# Mutating a minibinder against a histidine phosphatase

The target was a histidine phosphatase family protein from a Flavobacteriales bacterium.

Target sequence: MRTLYIVRHAKSSWADVGMRDFDRPLNERGLHDAPKMARLFSARNEAVDLLVSSPANRAISTARFFAGELGNAAVQEEQGIYLADVRTLMSIIGKLPDTANHVMIFGHNPGLSELVEHLADGRLGDLPTCAIVRIDLQVESWQEVVTGTGTMAWWDTPKKD

Starting binder: QFDDEVDEDDVQEWLAVVIKLYDRIVALAESGSGSEEVLEEAIAEFFRRLSTLIRKMVKFLSQ

Modelled complex:
Amino acid sequence: MRTLYIVRHAKSSWADVGMRDFDRPLNERGLHDAPKMARLFSARNEAVDLLVSSPANRAISTARFFAGELGNAAVQEEQGIYLADVRTLMSIIGKLPDTANHVMIFGHNPGLSELVEHLADGRLGDLPTCAIVRIDLQVESWQEVVTGTGTMAWWDTPKKD
Amino acid sequence: QFDDEVDEDDVQEWLAVVIKLYDRIVALAESGSGSEEVLEEAIAEFFRRLSTLIRKMVKFLSQ
Repeated sequence: MRTLYIVRHAKSSWADVGMRDFDRPLNERGLHDAPKMARLFSARNEAVDLLVSSPANRAISTARFFAGELGNAAVQEEQGIYLADVRTLMSIIGKLPDTANHVMIFGHNPGLSELVEHLADGRLGDLPTCAIVRIDLQVESWQEVVTGTGTMAWWDTPKKD
Repeated sequence: QFDDEVDEDDVQEWLAVVIKLYDRIVALAESGSGSEEVLEEAIAEFFRRLSTLIRKMVKFLSQ
């Protein structure tokens, strides 16, 4: 069995209208939510063997808060996750190293929301910023991951009351 | 089930996806050749995403 954690980046800034989308940083709320959600995740005492992120500023910045809380020194950057569609995300997942049983990926909508629906039987709607979804995959290898192989174990968001 | 509110990140990410698809269509068209089915698929996907972007923009402005 393999575990995939799907995380949408925390809230980003629109303050600089001339800035490229790739470069947009976390805003004040994102800087509050990302460490909060990382601490809540860490408190679950669940394993994470590998963190993989879109290199976009808002995604890698979110991932670094999680890496810090989990004691991971590095986040692997994967350019293909930036604004990826489901087909691209599935290809990336299929190439994950089989030495990593518990992988956390950081990316963007709509691709991440559609990926959750693609892998699992639950319909959650569009992931809000900094949502975390755990999917348990009944596979022996990442290359075996296909539509419907996942079960949604849990999810969390910054505004879950 | 997640909250169905739309924020600035939703609008911007959908816009960035639509722009990425537009740039792909232009690149496919400029390369020319026997990629007609690929070009047609890219155009169809662009309009599907554009339609969703418009709905999200309307919802964002109406909240």

All structures and binding changes here were computed predictions, not measurements.

## Round 1: E8N and D9V

In the binder's first helix, Glu8 formed a salt bridge with target Lys11, while Asp9 paired with target Arg24 and hydrogen-bonded to Ser12. Introducing E8N and D9V gave a decline in predicted binding, so the starting binder remained the working design.

Asn8 still touched target Trp14 and Val9 rested against Lys11, but those polar bonds were gone. Neutral side chains probably suited this basic patch poorly.

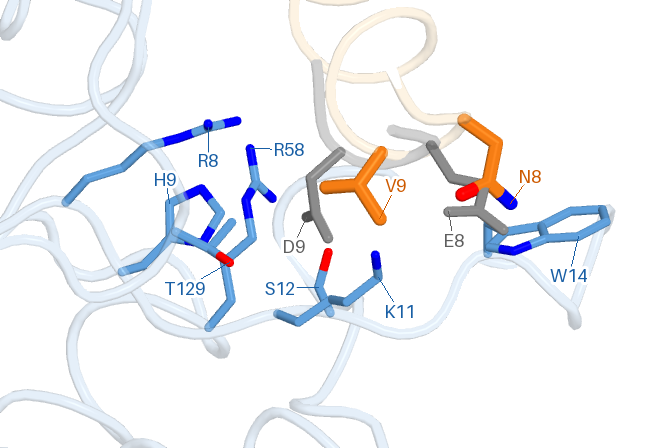
E8N and D9V near target Lys11, Ser12 and Trp14, with old side chains gray, new ones orange and target residues blue. The close-ups each come from a single predicted structure, whose polar contacts are dashed; some don't hold up in repeat predictions, and the text doesn't count them.

## Round 2: R49M

Arg49, in the binder's second helix, formed a salt bridge with target Glu114. In the presence of R49M, modelled binding appeared unaffected, and Arg49 stayed. Methionine lay against target Pro110, perhaps offsetting the lost charge pair with nonpolar contact.

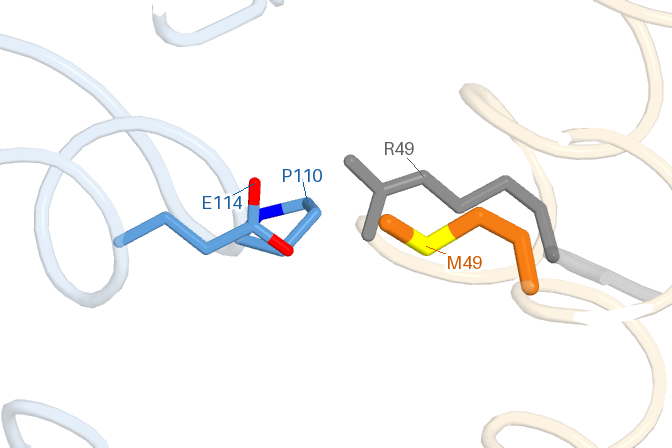
R49M beside target Pro110 and Glu114.

## Round 3: K20L

Lys20, in the binder's first helix, hydrogen-bonded to the backbone of target Tyr82 and Leu83. After K20L, the binder was predicted to bind about as before, and the mutation was set aside. Leucine packed against target Leu83, suggesting that the hydrogen bonds were replaceable.

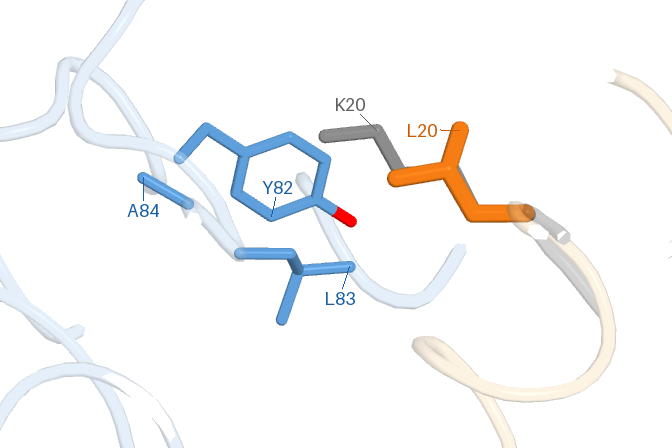
K20L beside target Tyr82, Leu83 and Ala84.

## Round 4: D9Y and E13N

Binder Asp9 held target Ser12 and Arg24. One helical turn along, Glu13 paired with target Arg8 and Arg58 and hydrogen-bonded to His9 and His108. The D9Y and E13N variant was a far weaker binder in the prediction and was dropped.

No reliable bound structure emerged. Removing two acids from a basic pocket was a plausible cause.

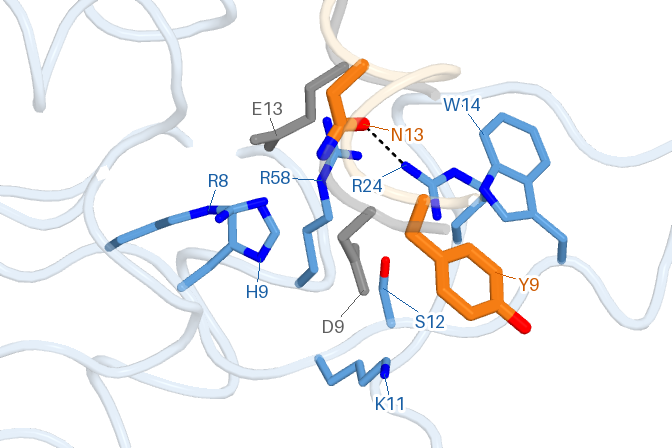
D9Y and E13N with target Arg8, His9, Arg24 and Arg58.

## Round 5: E8K and E13S

Binder Glu8 paired with target Lys11, and Glu13 with target Arg8 and Arg58. Introducing E8K and E13S lowered predicted binding, and neither was kept.

Lys8 touched only target Trp14, while Ser13 retained a hydrogen bond to the backbone of target Asn109. The lost salt bridges likely mattered, though the two mutations' effects could not be separated.

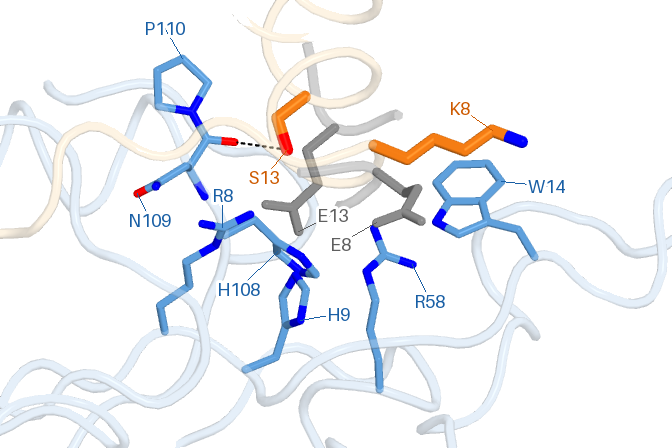
E8K and E13S with target Arg8, Trp14, Arg58 and Asn109.

## Round 6: Q12L and E13D

Binder Gln12 lay against target Trp14 and Arg24, next to where Glu13 entered the basic pocket. With Q12L and E13D present, computed binding appeared enhanced, and this became the working design.

Leu12 kept the same partners. Asp13 gave up target His108 and Asn109 but paired with Arg24 as well as Arg8 and Arg58. That added attraction may have outweighed repulsion from nearby target Asp21, although leucine could also have contributed.

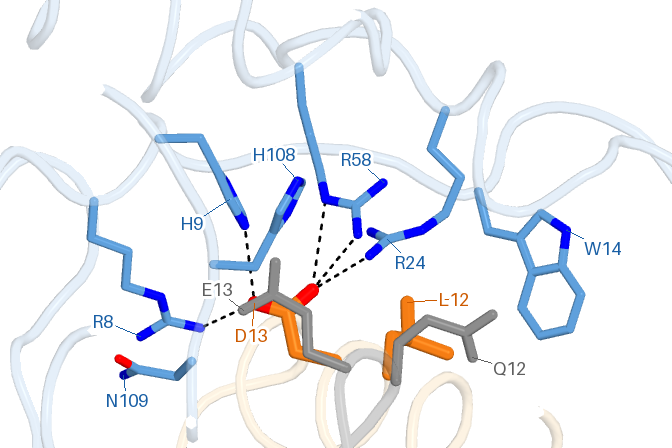
Q12L and E13D with target Arg8, Trp14, Arg24 and Arg58.

## Round 7: D13Y and V17I

Binder Asp13 engaged the target's arginine cluster, and Val17, a turn further on, touched target Leu83 and Pro110. After D13Y and V17I, the binder was expected to bind far more loosely, and both were discarded.

Its placement became uncertain. A bulky, neutral ring in the charged pocket seemed a likelier cause than isoleucine's extra carbon.

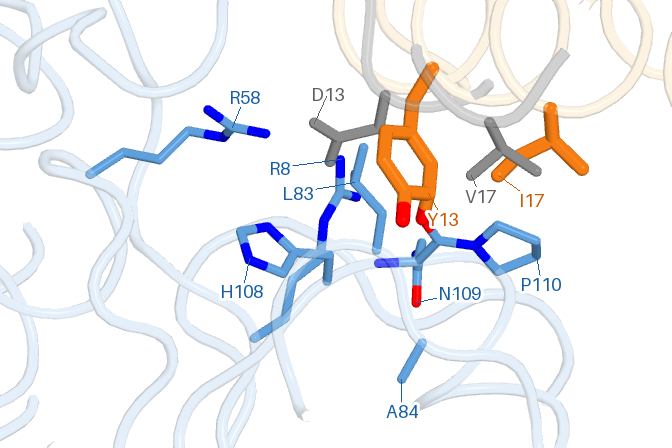
D13Y and V17I with target Arg8, Arg58, Leu83 and Pro110.

## Round 8: D13Y and K56F

Lys56, in the binder's second helix, paired with target Asp126, while Asp13 held the target's arginines. The D13Y and K56F variant was predicted to be much weaker than the working design, which stood.

Again there was no dependable pose. The shared D13Y pointed to the pocket, leaving the effect of K56F unknown.

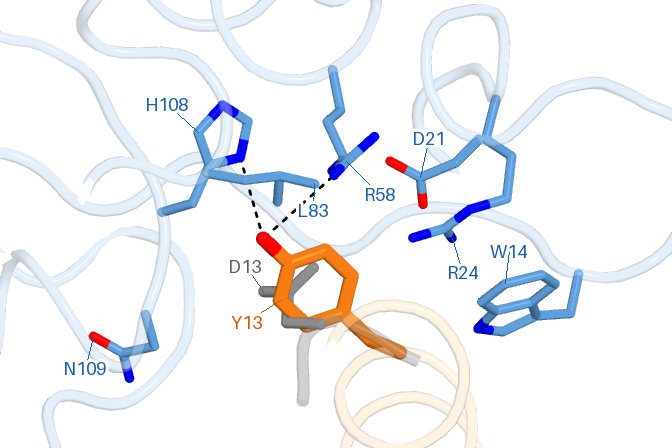
D13Y with target Asp21, Arg24, Arg58 and His108.

## Round 9: F2M and D10A

Phe2, in the binder's opening loop, nestled among target Leu124, Leu127, Pro128 and Trp155. Binder Asp10 paired with target Arg8. Introducing F2M and D10A brought a steep decline in predicted binding, and both were rejected.

Met2 preserved most contacts, including a backbone hydrogen bond to target Leu124, whereas Ala10 only grazed Arg8. The missing charge, the missing ring or both could have been responsible.

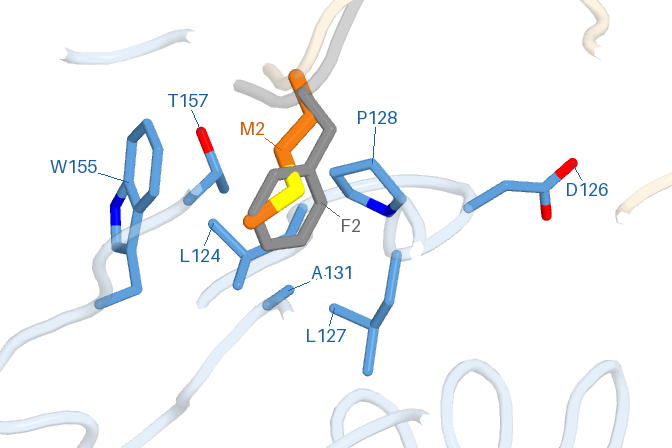
F2M among target Leu124, Leu127, Pro128 and Trp155.

## Round 10: F2Y and E5I

In the same binder loop, Phe2 occupied its nonpolar patch and Glu5 paired with target Lys159. In the presence of F2Y and E5I, modelled binding appeared diminished, so neither was retained.

Neither new residue held a stable contact with the target. Tyrosine's hydroxyl may have been unwelcome in the patch, and isoleucine could not form a salt bridge.

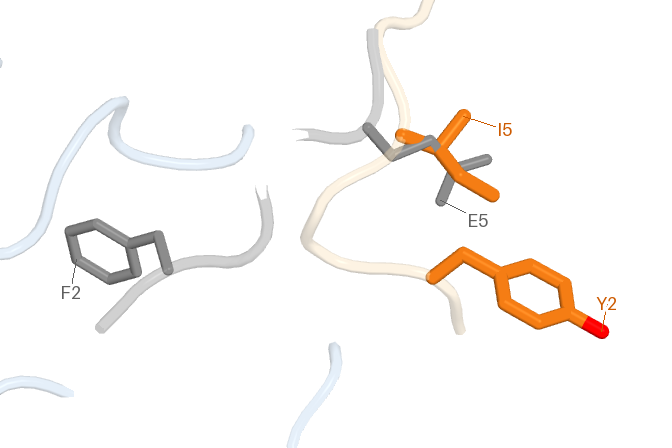
F2Y and E5I, with the old binder laid onto the new pose and no target residue close enough to draw.

## Round 11: A16T

Ala16, in the binder's first helix, sat against target Asp21 and Leu83. After A16T, the binder was predicted to bind more loosely, and alanine stayed.

Thr16 gained a hydrogen bond to target Asp21, but binder Val17 lost target Pro110, and Lys20 lost its bond to target Leu83. The branched side chain probably nudged the helix out of its close fit.

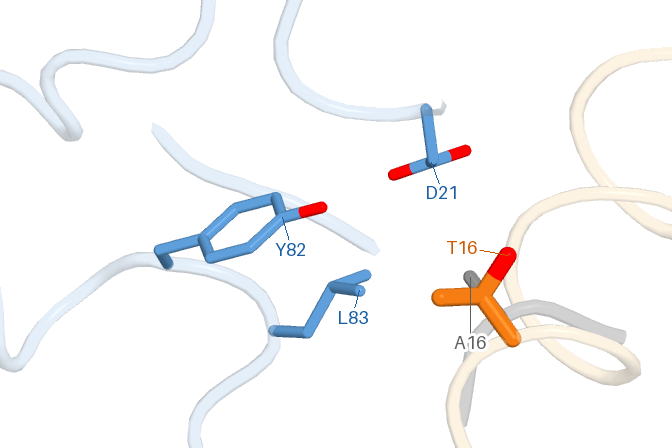
A16T beside target Asp21, Tyr82 and Leu83.

## Round 12: D13Q and R49F

Binder Asp13 bridged the target's arginines, while Arg49 contacted target Pro110 and Glu114. The D13Q and R49F variant was a much weaker binder by computation and went no further.

It could not be placed with confidence. Since position 49 had tolerated methionine, losing the charge at 13 was the likelier explanation.

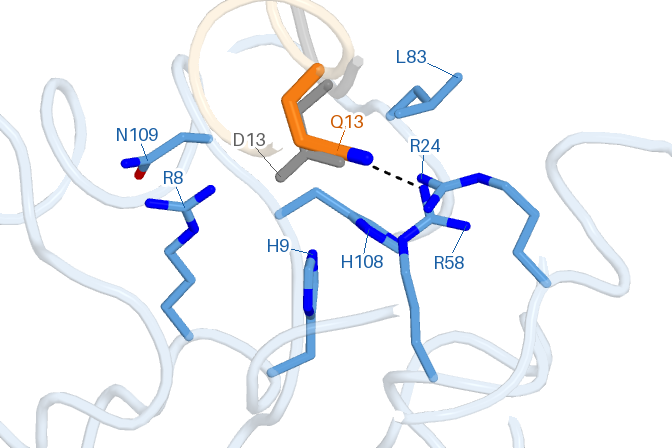
D13Q with target Arg8, His9, Arg24 and Arg58.

## Round 13: W14R and G34A

The binder's own Trp14, in the first helix, touched target Pro110, while its loop residue Gly34 had no lasting target contact. Introducing W14R and G34A improved predicted binding, and both joined the working design.

Arg14 still touched target Pro110 and added a salt bridge to Asp126, a plausible source of the gain. Ala34 made no steady contact, but an indirect contribution remained possible.

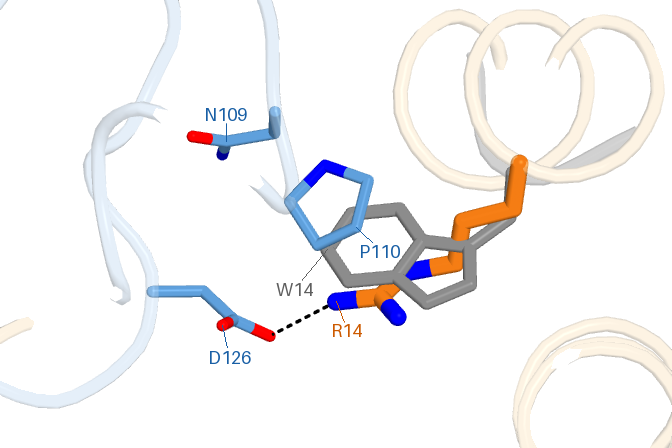
W14R beside target Asn109, Pro110 and Asp126.

## Round 14: A29E

Ala29, late in the binder's first helix, had no regular partner on the target. With A29E present, computed binding appeared unaffected, and the mutation was left out. Glutamate found no partner either, consistent with a position outside the interface.

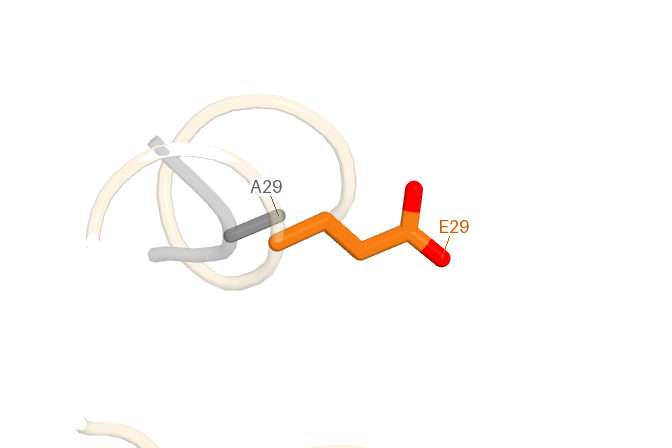
A29E, with no target residue close enough to draw.

## Round 15: D7E

Asp7, in the binder's opening loop, formed a salt bridge with target Lys11. After D7E, the binder was expected to bind more tightly, and the mutation was carried forward.

Glu7 kept that bridge, packed against target Pro128 and Thr129, and hydrogen-bonded to the side chain and backbone of Thr129. The extra methylene apparently supplied reach while preserving charge.

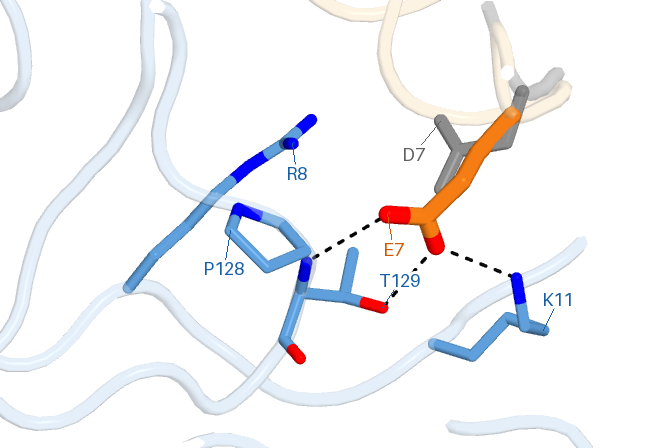
D7E beside target Lys11, Pro128 and Thr129.

## Round 16: F2Y and V17Y

Binder Phe2 filled the patch around target Leu124 and Trp155, and Val17 touched target Leu83. The F2Y and V17Y variant was a weaker predicted binder than the working design and was dropped.

Tyr17 reached target Leu83, Asp85 and Pro110, but Tyr2 again lost its hold. The repeat suggested that this patch disfavored the hydroxyl.

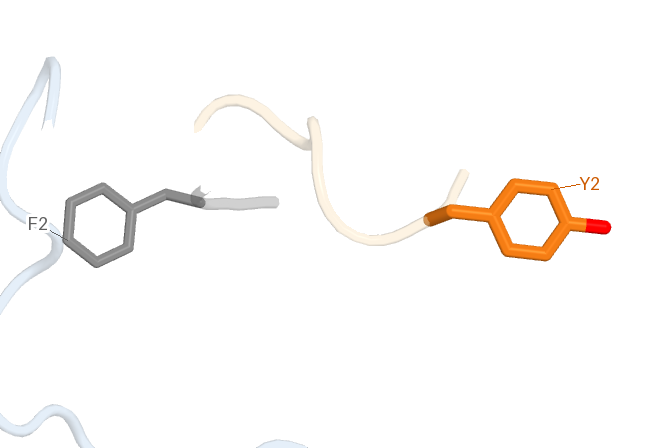
F2Y, with the old binder laid onto the new pose and no target residue near enough to show.

## Round 17: E7N and L12F

Binder Glu7 engaged target Lys11, Pro128 and Thr129, while Leu12 leaned on target Arg24. Introducing E7N and L12F reduced predicted binding, and neither was adopted.

Asn7 merely touched target Lys11, and Phe12 shifted to target Trp14. Losing glutamate's charge and reach probably hurt, though the ring's effect was not isolated.

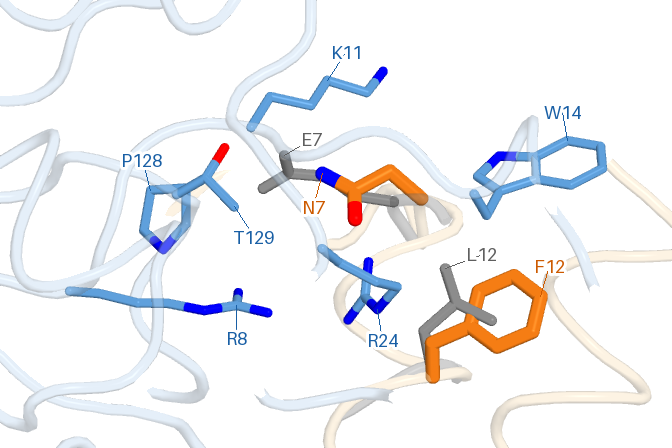
E7N and L12F with target Lys11, Trp14, Arg24 and Thr129.

## What the target wanted

The best design came from round 15 and carried D7E, Q12L, E13D, W14R and G34A. It was predicted to bind far better than the starting binder, with a confidently modelled interface.

Final sequence: QFDDEVEEDDVLDRLAVVIKLYDRIVALAESGSASEEVLEEAIAEFFRRLSTLIRKMVKFLSQ

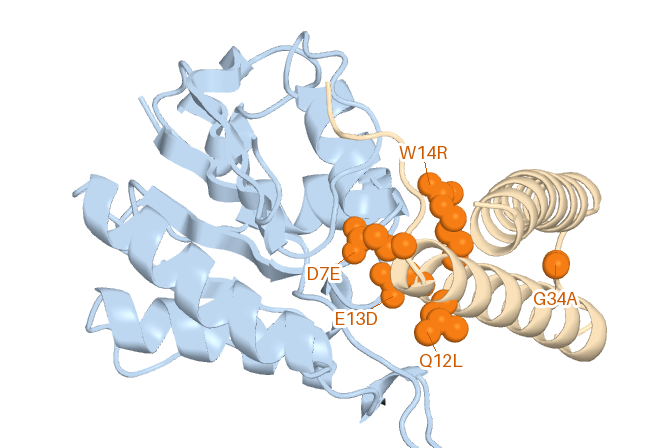
The final complex, with the target pale blue, the binder pale orange and the mutated side chains as orange spheres.

The predictions favored acidic binder residues facing the target's basic site: Asp13 among Arg8, Arg24 and Arg58, Asp9 at Ser12 and Arg24, Asp10 at Arg8, and the longer Glu7 spanning Lys11 and Thr129. Around that core, they favored binder Phe2 on the nonpolar patch, a small Ala16 against target Leu83, and probably a positive Arg14 near target Asp126. Binder positions 20 and 49 tolerated leucine and methionine, respectively, without gain.

The changes to avoid were tyrosine at binder position 2, threonine at 16 and, above all, loss of the core acids. Every variant lacking one of those acids was predicted to bind more weakly, although each also carried a second mutation.